Student: The target is large ribosomal subunit protein uL14c: MIQPQSFLNVADNTGARKLMCIRVLNSSRKQTASLGDIILGVVKEAIPNMSVKKSEIVRAVIIRTSKSTRRAKHGGMSIRFDENAAVLINKEGLPRGTRIFGPVARELRDKHFLKILSLASEVV

The starting antibody Fv, with heavy (HC) and light (LC) chains each numbered sequentially, is: VH: QVQLVQSGAEVKKPGASVKVSCKASGYNFTDGQMHWVRQAPGQGLEWMGRIVPYYGGTKYAPRLQDRVTMTRDTSTSTVYMELSSLRSEDTAVYYCARQGHDTFTFYWGQGTTVTVSS VL: DVVMTQSPLSLPVTLGQPASISCKSSQSVDDPYGKSYLHWFQQRPGQSPRRLIYKASNRASGVPDRFSGSGSGTDFTLKISRVEAEDVGVYYCMQVLFDPVTFGQGTRLEIK

Structure prediction before any mutation:
Amino acid sequence: MIQPQSFLNVADNTGARKLMCIRVLNSSRKQTASLGDIILGVVKEAIPNMSVKKSEIVRAVIIRTSKSTRRAKHGGMSIRFDENAAVLINKEGLPRGTRIFGPVARELRDKHFLKILSLASEVV
Amino acid sequence: QVQLVQSGAEVKKPGASVKVSCKASGYNFTDGQMHWVRQAPGQGLEWMGRIVPYYGGTKYAPRLQDRVTMTRDTSTSTVYMELSSLRSEDTAVYYCARQGHDTFTFYWGQGTTVTVSS
Amino acid sequence: DVVMTQSPLSLPVTLGQPASISCKSSQSVDDPYGKSYLHWFQQRPGQSPRRLIYKASNRASGVPDRFSGSGSGTDFTLKISRVEAEDVGVYYCMQVLFDPVTFGQGTRLEIK
């Protein structure tokens, strides 16, 4: 699960490459985040001369996690990925980039990130 | 197969507007993005802007943003580009291009010639 | 904006001879997973651009195997092993990693 000080890869074309979680934003009592949850993070690596800068505080939605997530509605099947990855969003929940790299977890549909899903090459 | 069919050639006078249509078929219209690119005679390709058909969001080239409007009609799978206050330097072939989210490459329409002459 | 620079801009070639076109970007167009977001298009006289090579090295459907693409980062090459008469036209590279998408100036291939 994602918690404060967890690192995530940024899977969009904003110029941000690595993100450290500061805080989980959408849970009243949880200190961990999973697929489709929103975090506040600090950009730890970024491409120079892009709109997103190193040390910038950003909102992001988790699109992949390396720890398994259970999907009770699908016969108890679980999903996991080979990385923790997130996509940067603005305060309205819209993606800041125009390209999303790699597959996006289906949980984002249930959490109403349809605009992000419209940019994804694959929803798993 | 992806197919983009554009409206026919237009001849306009300076100061007029033109609205070019691009009808898409062969894929889910709300997937990906639709770009507009123009090519003046003997010149290279100039990006004008793009629209995301899923929710209608647009981004325009700064040089054109005060004169260009892009819209879509999801019921007819059609995007539109309108360029106002036409000048002679707007004479070009105007292309729509679909950018999918699988390879991110462009699938090009056949082009629409717009001629602006006094 | 990422500047795409092609060379040469004009390329006269004898039929049956090889041709090579360079495309250089002002910054890397590779994603963090090692994929290069650099595409090549062919525009025959009087036609719209058509897909040739995607993601630096993958031939689009229906493209003859005499066309090949290579490179990564900032340096990319399109090669034609044996030029045929139907290859006359303008060749463009395009990066799609960053917004806005940007194009090279084009390379005009002609038979001499």
């Amino acid at each position: 699960m994602i918690q404060p000080q967890s690192f995530l890869n940024v899977a969009d074309n904003t110029g941000a490459r690595k993100l450290m979680c500061i805080r989980v934003l959408n849970s009243s009592r949880k200190q961990t985040a999973s697929l489709g949850d929103i975090i506040l993070g600090v950009v730890k690596e970024a491409i120079p001369n892009m709109s997103v800068k190193k040390s910038e505080i950003v909102r992001a939605v988790i699109i992949r996690t390396s720890k398994s997530t259970r999907r009770a509605k699908h016969g108890g099947m679980s999903i996991r990925f080979d990385e923790n990855a997130a996509v940067l969003i603005n305060k309205e929940g819209l993606p800041r980039g125009t390209r999303i790299f790699g597959p996006v977890a289906r949980e984002l549909r249930d959490k109403h990130f349809l605009k992000i899903l419209s940019l994804a090459s694959e929803v798993v | 197969q992806v197919q983009l069919v554009q409206s026919g050639a237009e001849v306009k006078k300076p100061g007029a507007s033109v609205k070019v249509s691009c009808k898409a078929s062969g894929y889910n219209f709300t997937d990906g993005q639709m770009h507009w690119v123009r090519q003046a005679p003997g010149q290279g390709l100039e990006w004008m802007g793009r629209i995301v058909p899923y929710y209608g969001g647009t981004k325009y080239a700064p040089r054109l943003q005060d004169r260009v409007t892009m819209t879509r009609d999801t019921s007819t799978s059609t995007v539109y580009m309108e360029l106002s206050s036409l000048r002679s330097e707007d004479t070009a072939v105007y292309y729509c291009a679909r950018q999918g989210h699988d390879t991110f490459t462009f699938y090009w329409g056949q082009g629409t010639t717009v001629t602006v002459s006094s | 904006d990422v500047v795409m620079t092609q060379s040469p801009l004009s390329l006269p070639v004898t039929l049956g001879q090889p041709a090579s076109i360079s495309c250089k970007s002002s910054q890397s167009v590779d994603d963090p997973y090692g994929k290069s977001y650099l595409h090549w298009f062919q525009q025959r006289p009087g036609q719209s651009p058509r897909r040739l090579i995607y993601k630096a090295s993958n031939r689009a459907s229906g493209v003859p195997d005499r066309f090949s693409g290579s490179g990564s980062g900032t340096d990319f090459t399109l090669k034609i092993s044996r030029v045929e008469a139907e290859d006359v036209g303008v060749y463009y590279c395009m990066q799609v990693l960053f917004d806005p998408v940007t194009f090279g100036q084009g390379t005009r291939l002609e038979i001499k």

All structures, and whether a swap helps, harms or preserves binding, are computed rather than measured.

Would you keep the LC Y33K design or drop it?

Tutor: Drop it; predicted binding suffers badly. LC Tyr33 hydrogen-bonds to target Arg64 and Glu83 and rests against Glu83 and Phe101. With lysine, no reliable pose emerges, perhaps because it cannot reproduce tyrosine's combination of ring and hydroxyl.

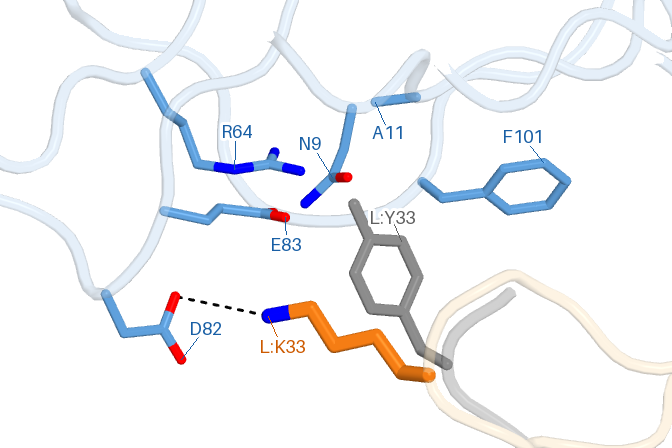
LC Y33K, old side chain gray and new orange, with target Arg64, Glu83 and Phe101 in blue. These views use one predicted model apiece and draw its polar contacts as dashes; a bond that most other predictions lack is treated as absent in the text.

Student: LC F98L + LC D99F: keep or toss?

Tutor: Toss; modelled binding is far worse, and the pose uncertain. LC Phe98 touches target Ile47 and Met50, while LC Asp99 hydrogen-bonds to target Thr98 and pairs with target Arg99. Losing that charge pair may hurt, but the two effects aren't separated.

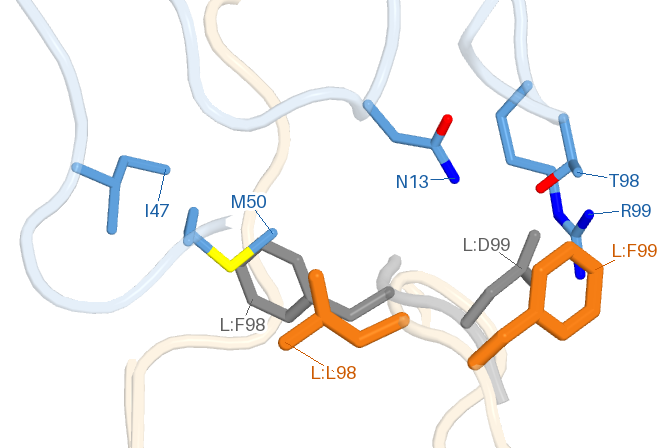
LC F98L + LC D99F, overlaid on the reference pose, with target Ile47, Met50, Thr98 and Arg99.

Student: Should LC Y37K bind worse than the reference, our best design so far?

Tutor: Yes, it is predicted to be much worse. LC Tyr37 lies against target Phe101, and the lysine design has no dependable pose. A charged side chain probably makes a poor neighbour for that nonpolar ring.

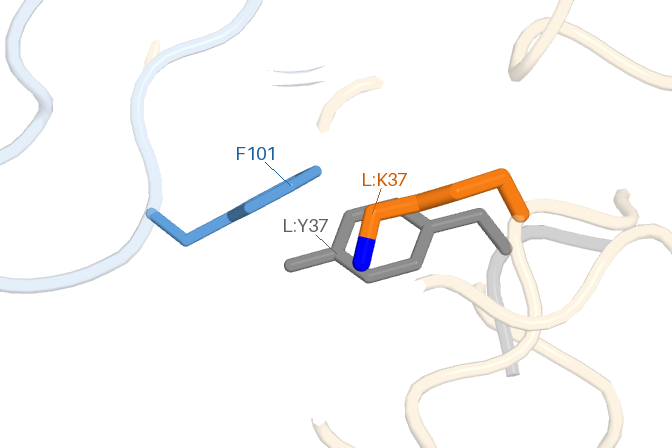
LC Y37K, overlaid on the reference pose, with target Phe101.

Student: Is HC D102K something I'd regret ordering?

Tutor: No, predicted binding improves greatly, making this the reference. Both HC Asp102 and its replacement only graze target Ser121. Elsewhere, HC Gln33 gains contact with target Leu119, while HC His101 and HC Phe104 lose their packing against target Ala120 and Phe101, respectively. These shifts don't explain so large a gain.

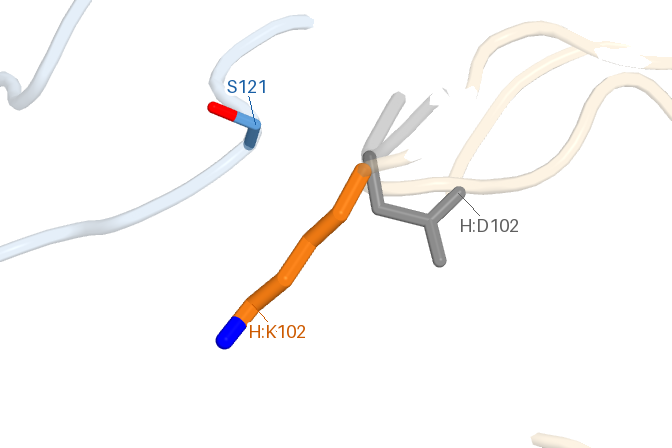
HC D102K beside target Ser121.

Student: I'm worried HC H35E + LC D99Y might wreck binding. Should I be?

Tutor: Yes, binding is predicted to fall sharply, with no trustworthy pose. HC His35 only brushes target Arg99, whereas LC Asp99 forms a salt bridge with it and a hydrogen bond with target Thr98. The added glutamate apparently cannot stand in for the lost aspartate, though either swap could be responsible.

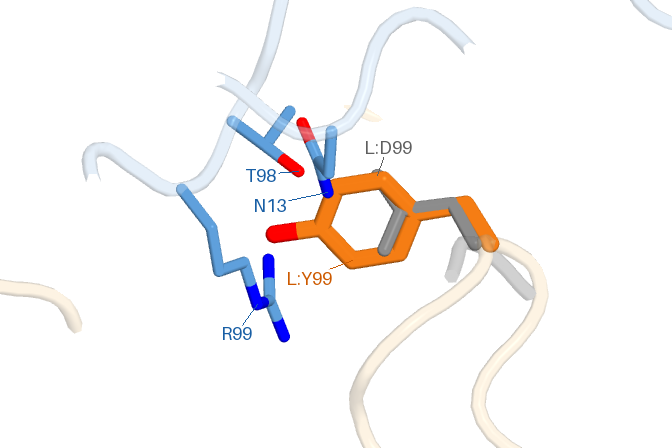
LC D99Y, overlaid on the reference pose, with target Asn13, Thr98 and Arg99.

Student: Would you keep HC Y55D + LC Y37R or drop it?

Tutor: Drop it; computed binding suffers. HC Asp55 retains tyrosine's contact with target Lys115 and adds a salt bridge, but LC Arg37 scarcely reaches target Phe101. Among other shifts, LC Leu97 loses its backbone hydrogen bond to target Asn13, and two contacts with target Leu119 disappear. The losses seem to outweigh the gains.

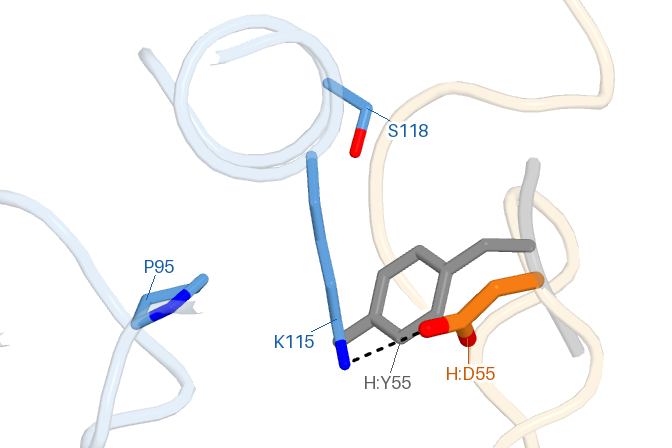
HC Y55D with target Pro95, Lys115 and Ser118.

Student: HC Y55R + LC P32G: keep or toss?

Tutor: Toss; expected binding is far weaker, and the pose unresolved. HC Tyr55 leans on target Lys115, and LC Pro32 on target Phe101. Arginine might repel that lysine, while glycine might loosen a loop that proline stiffens.

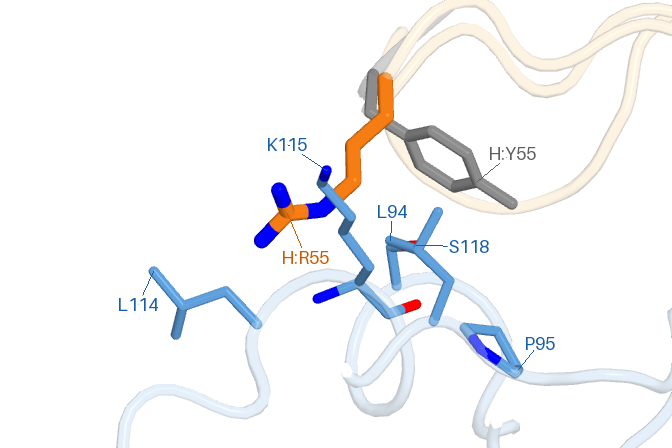
HC Y55R, overlaid on the reference pose, with target Leu94, Pro95 and Lys115.

Student: Should HC V52I bind worse than the reference?

Tutor: Yes, the prediction is worse. HC Ile52 touches target Leu119 as valine does. HC Gln33 loses its contact with that leucine, while HC His101 regains packing against target Ala120. The extra carbon may nudge its neighbours, but the contacts give no clear cause.

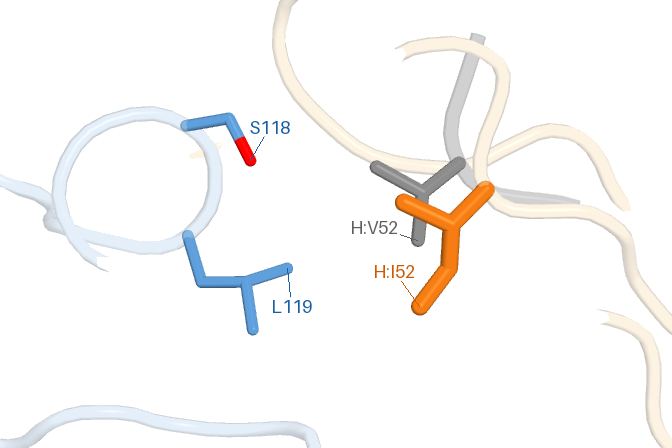
HC V52I with target Ser118 and Leu119.

Student: Would I regret ordering LC Y33V + LC Y37H?

Tutor: Probably; predicted binding drops steeply, leaving no credible pose. Both tyrosines sit against target Phe101, and LC Tyr33 also hydrogen-bonds to target Arg64 and Glu83. Valine's side chain cannot make those bonds, and two smaller residues may leave the target's ring poorly covered.

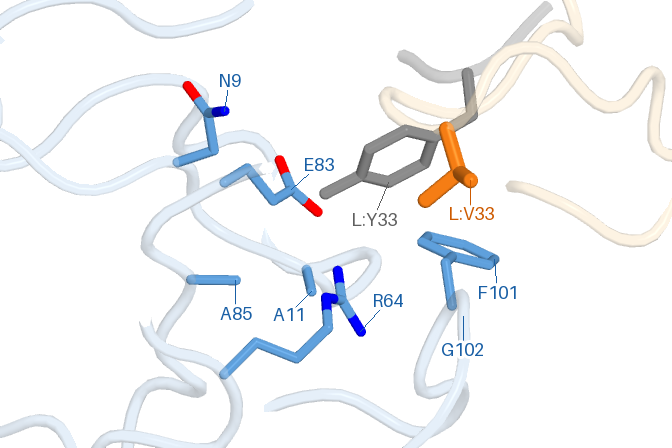
LC Y33V with target Arg64, Glu83 and Phe101.

Student: Should I worry about LC L97F + LC F98P?

Tutor: Yes, modelled binding is much poorer, and the placement unreliable. LC Leu97 contacts target Phe101 and hydrogen-bonds through its backbone to target Asn13, while LC Phe98 covers target Ile47 and Met50. Proline could distort this loop, or the bulkier residue before it could crowd the interface.

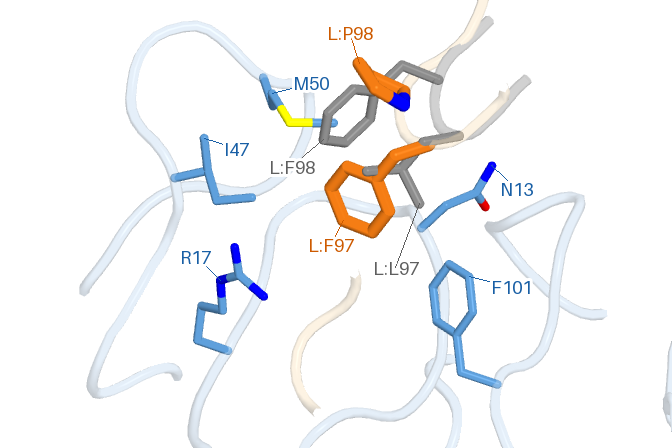
LC L97F + LC F98P with target Asn13, Ile47, Met50 and Phe101.

Student: Would you keep or drop HC Y54L + LC Y33F?

Tutor: Drop it; predicted binding suffers heavily, with no settled pose. HC Tyr54 lies across target Leu114, Lys115 and Ser118, a helical surface that leucine may cover less well. LC Phe33 keeps a ring but lacks the hydroxyl for bonding to target Arg64 and Glu83. Either loss could matter.

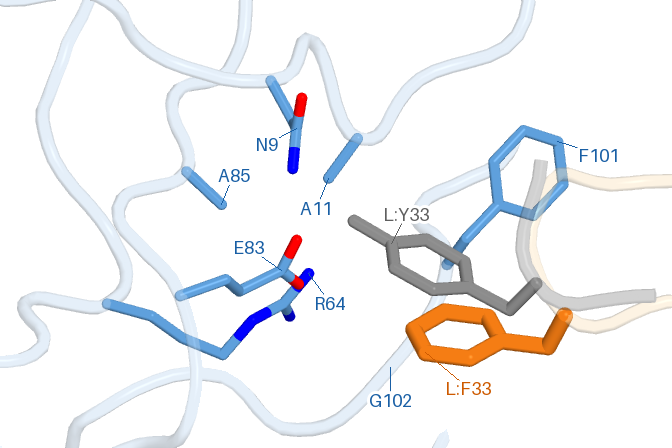
LC Y33F with target Arg64, Glu83 and Phe101.

Student: HC V52I + HC Q99D: keep or toss?

Tutor: Keep; computed binding improves, and both swaps join HC D102K in the reference. HC Gln99's hydrogen bond to target Arg99 becomes a salt bridge from aspartate, while HC Ile52 still meets target Leu119. HC Gly32 gains a backbone hydrogen bond with target Ser118, and HC Tyr55 reaches target Leu94 and Pro95. A few contacts go, including LC Asp99's hydrogen bond to target Thr98. Since HC V52I alone is unfavorable, the new charge pair probably drives the gain.

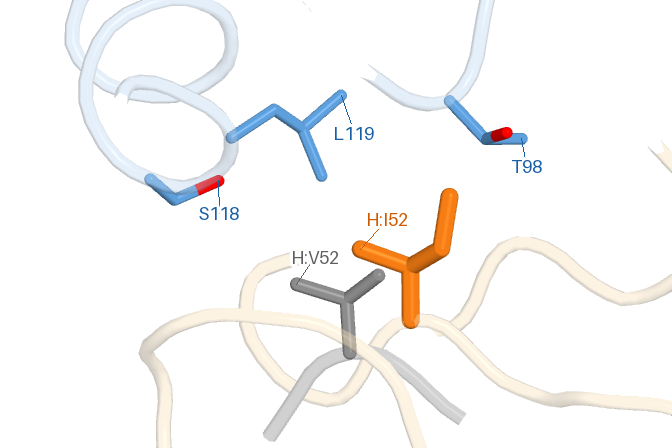
HC V52I with target Thr98, Ser118 and Leu119.

Student: Should HC D31T + HC Q33Y bind worse than the reference?

Tutor: Yes, far worse in the prediction. HC Thr31 loses aspartate's faint touch on target Ser118. HC Tyr33 keeps glutamine's hydrogen bond to the backbone of target Thr98 and adds packing against it and target Leu119. However, the contacts just gained by HC Gly32 and HC Tyr55 vanish, suggesting that the fit shifts.

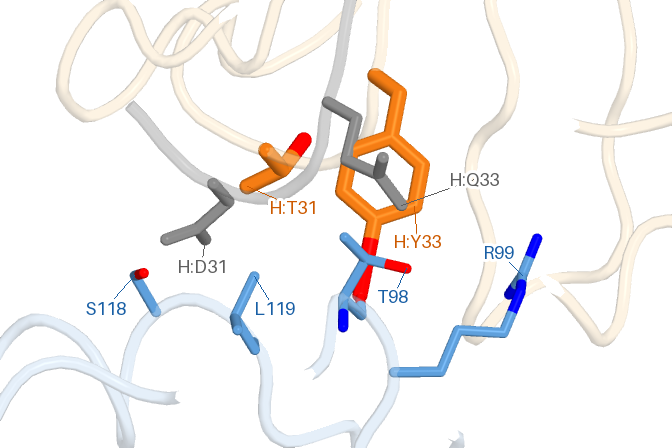
HC D31T + HC Q33Y with target Thr98, Ser118 and Leu119.

Student: Is HC T30M + HC G100S an order I'd regret?

Tutor: No, it is expected to bind better, and it becomes the reference. HC Met30, like threonine, only skims target Ser118, and neither HC Gly100 nor HC Ser100 makes lasting target contact. The contacts don't reveal which swap helps or why.

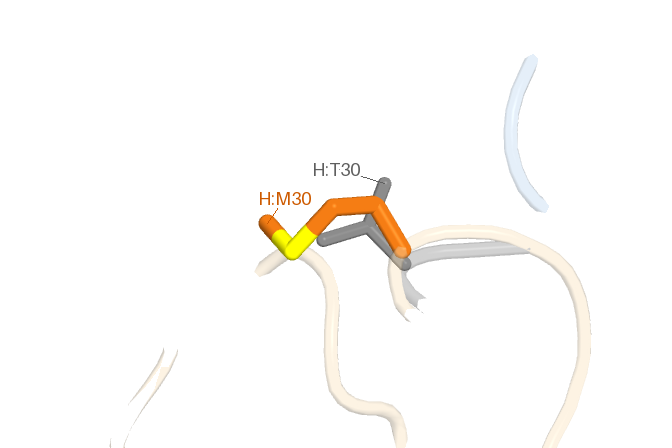
HC T30M, with no target residue near enough to draw.

Student: I'm worried LC Y33L + LC D99N might spoil binding. Should I be?

Tutor: Yes, a large loss is predicted. LC Leu33 gives up tyrosine's contacts with target Arg64, Glu83 and Phe101, merely brushing target Gly102. LC Asn99 hardly meets target Thr98, where aspartate packs. Both sites loosen, so neither takes sole blame.

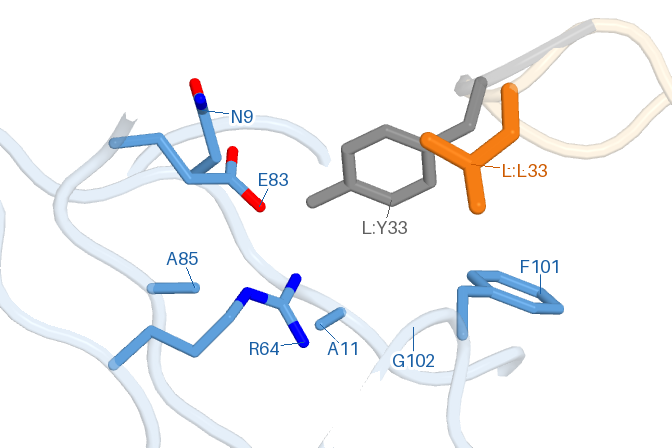
LC Y33L with target Arg64, Glu83, Phe101 and Gly102.

Student: Would you keep HC Q33Y + LC V96Y or drop it?

Tutor: Drop it; modelled binding worsens. HC Tyr33 hydrogen-bonds to and presses against target Thr98, which glutamine now only grazes. LC Tyr96 preserves valine's backbone bond to target Arg99. But HC Ile52 loses target Leu119, and HC Tyr55 loses target Leu94 and Pro95. Both HC Q33Y designs share that last loss, hinting that the larger ring displaces neighbouring contacts.

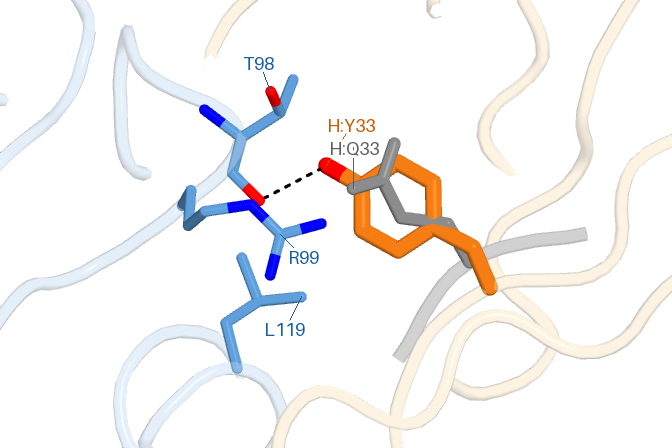
HC Q33Y with target Thr98, Arg99 and Leu119.

Student: LC F98T: keep or toss?

Tutor: Either; predicted binding is about the same, so the reference stays. LC Thr98 trades phenylalanine's packing against target Ile47 and Met50 for glancing contact with target Asn13 and Met50, while HC Gln33 settles against target Thr98. This ring appears dispensable.

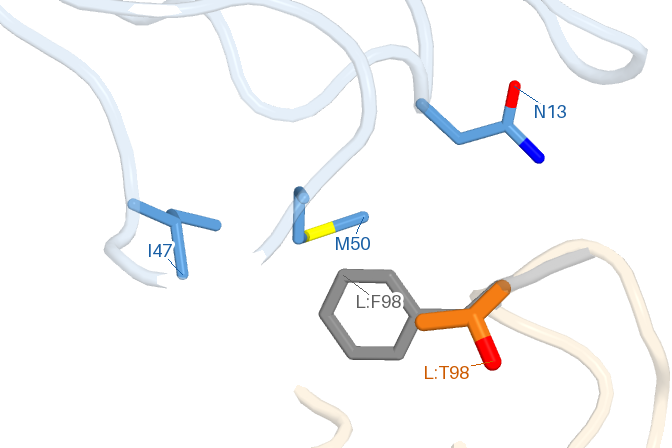
LC F98T with target Asn13, Ile47 and Met50.

Student: Which design comes out best overall?

Tutor: The one carrying HC T30M + HC V52I + HC Q99D + HC G100S + HC D102K. It has a confidently modelled interface and is predicted to bind far better than the start: VH: QVQLVQSGAEVKKPGASVKVSCKASGYNFMDGQMHWVRQAPGQGLEWMGRIIPYYGGTKYAPRLQDRVTMTRDTSTSTVYMELSSLRSEDTAVYYCARDSHKTFTFYWGQGTTVTVSS VL: DVVMTQSPLSLPVTLGQPASISCKSSQSVDDPYGKSYLHWFQQRPGQSPRRLIYKASNRASGVPDRFSGSGSGTDFTLKISRVEAEDVGVYYCMQVLFDPVTFGQGTRLEIK

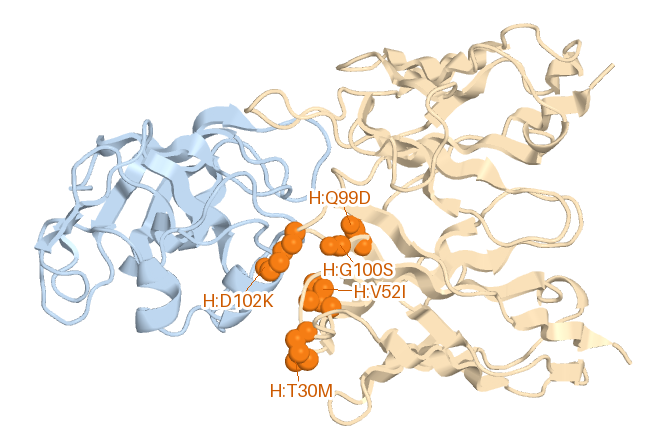
The final complex, target pale blue and binder pale orange, with side chains that differ from the start as orange spheres.

Student: What does this target want from a binder?

Tutor: The predictions favor surrounding target Phe101 with LC Asp31, Pro32, Tyr33, Tyr37 and Leu97. The evidence is clearest for the two tyrosines, since every design replacing either fares worse. LC Tyr33 supplies both a ring and hydrogen bonds to target Arg64 and Glu83.

At target Arg99, they favor an acidic partner, HC Asp99, alongside LC Val96's backbone bond, with LC Asp99 retained beside target Thr98. Along the target helix from Leu114 to Leu119, HC Tyr54 and Tyr55 provide broad aromatic surfaces, supported by HC Ile52 and His101. At the edge, HC Lys102 is strongly preferred to aspartate, and in the final model it touches target Ser121 and hydrogen-bonds to the backbone of target Ala120.

The predictions tolerate threonine in place of LC Phe98. They argue against positive charges replacing the LC tyrosines around target Phe101 and, less certainly, against a bulky ring replacing HC Gln33. They also caution against counting on a new contact when established ones are lost with it.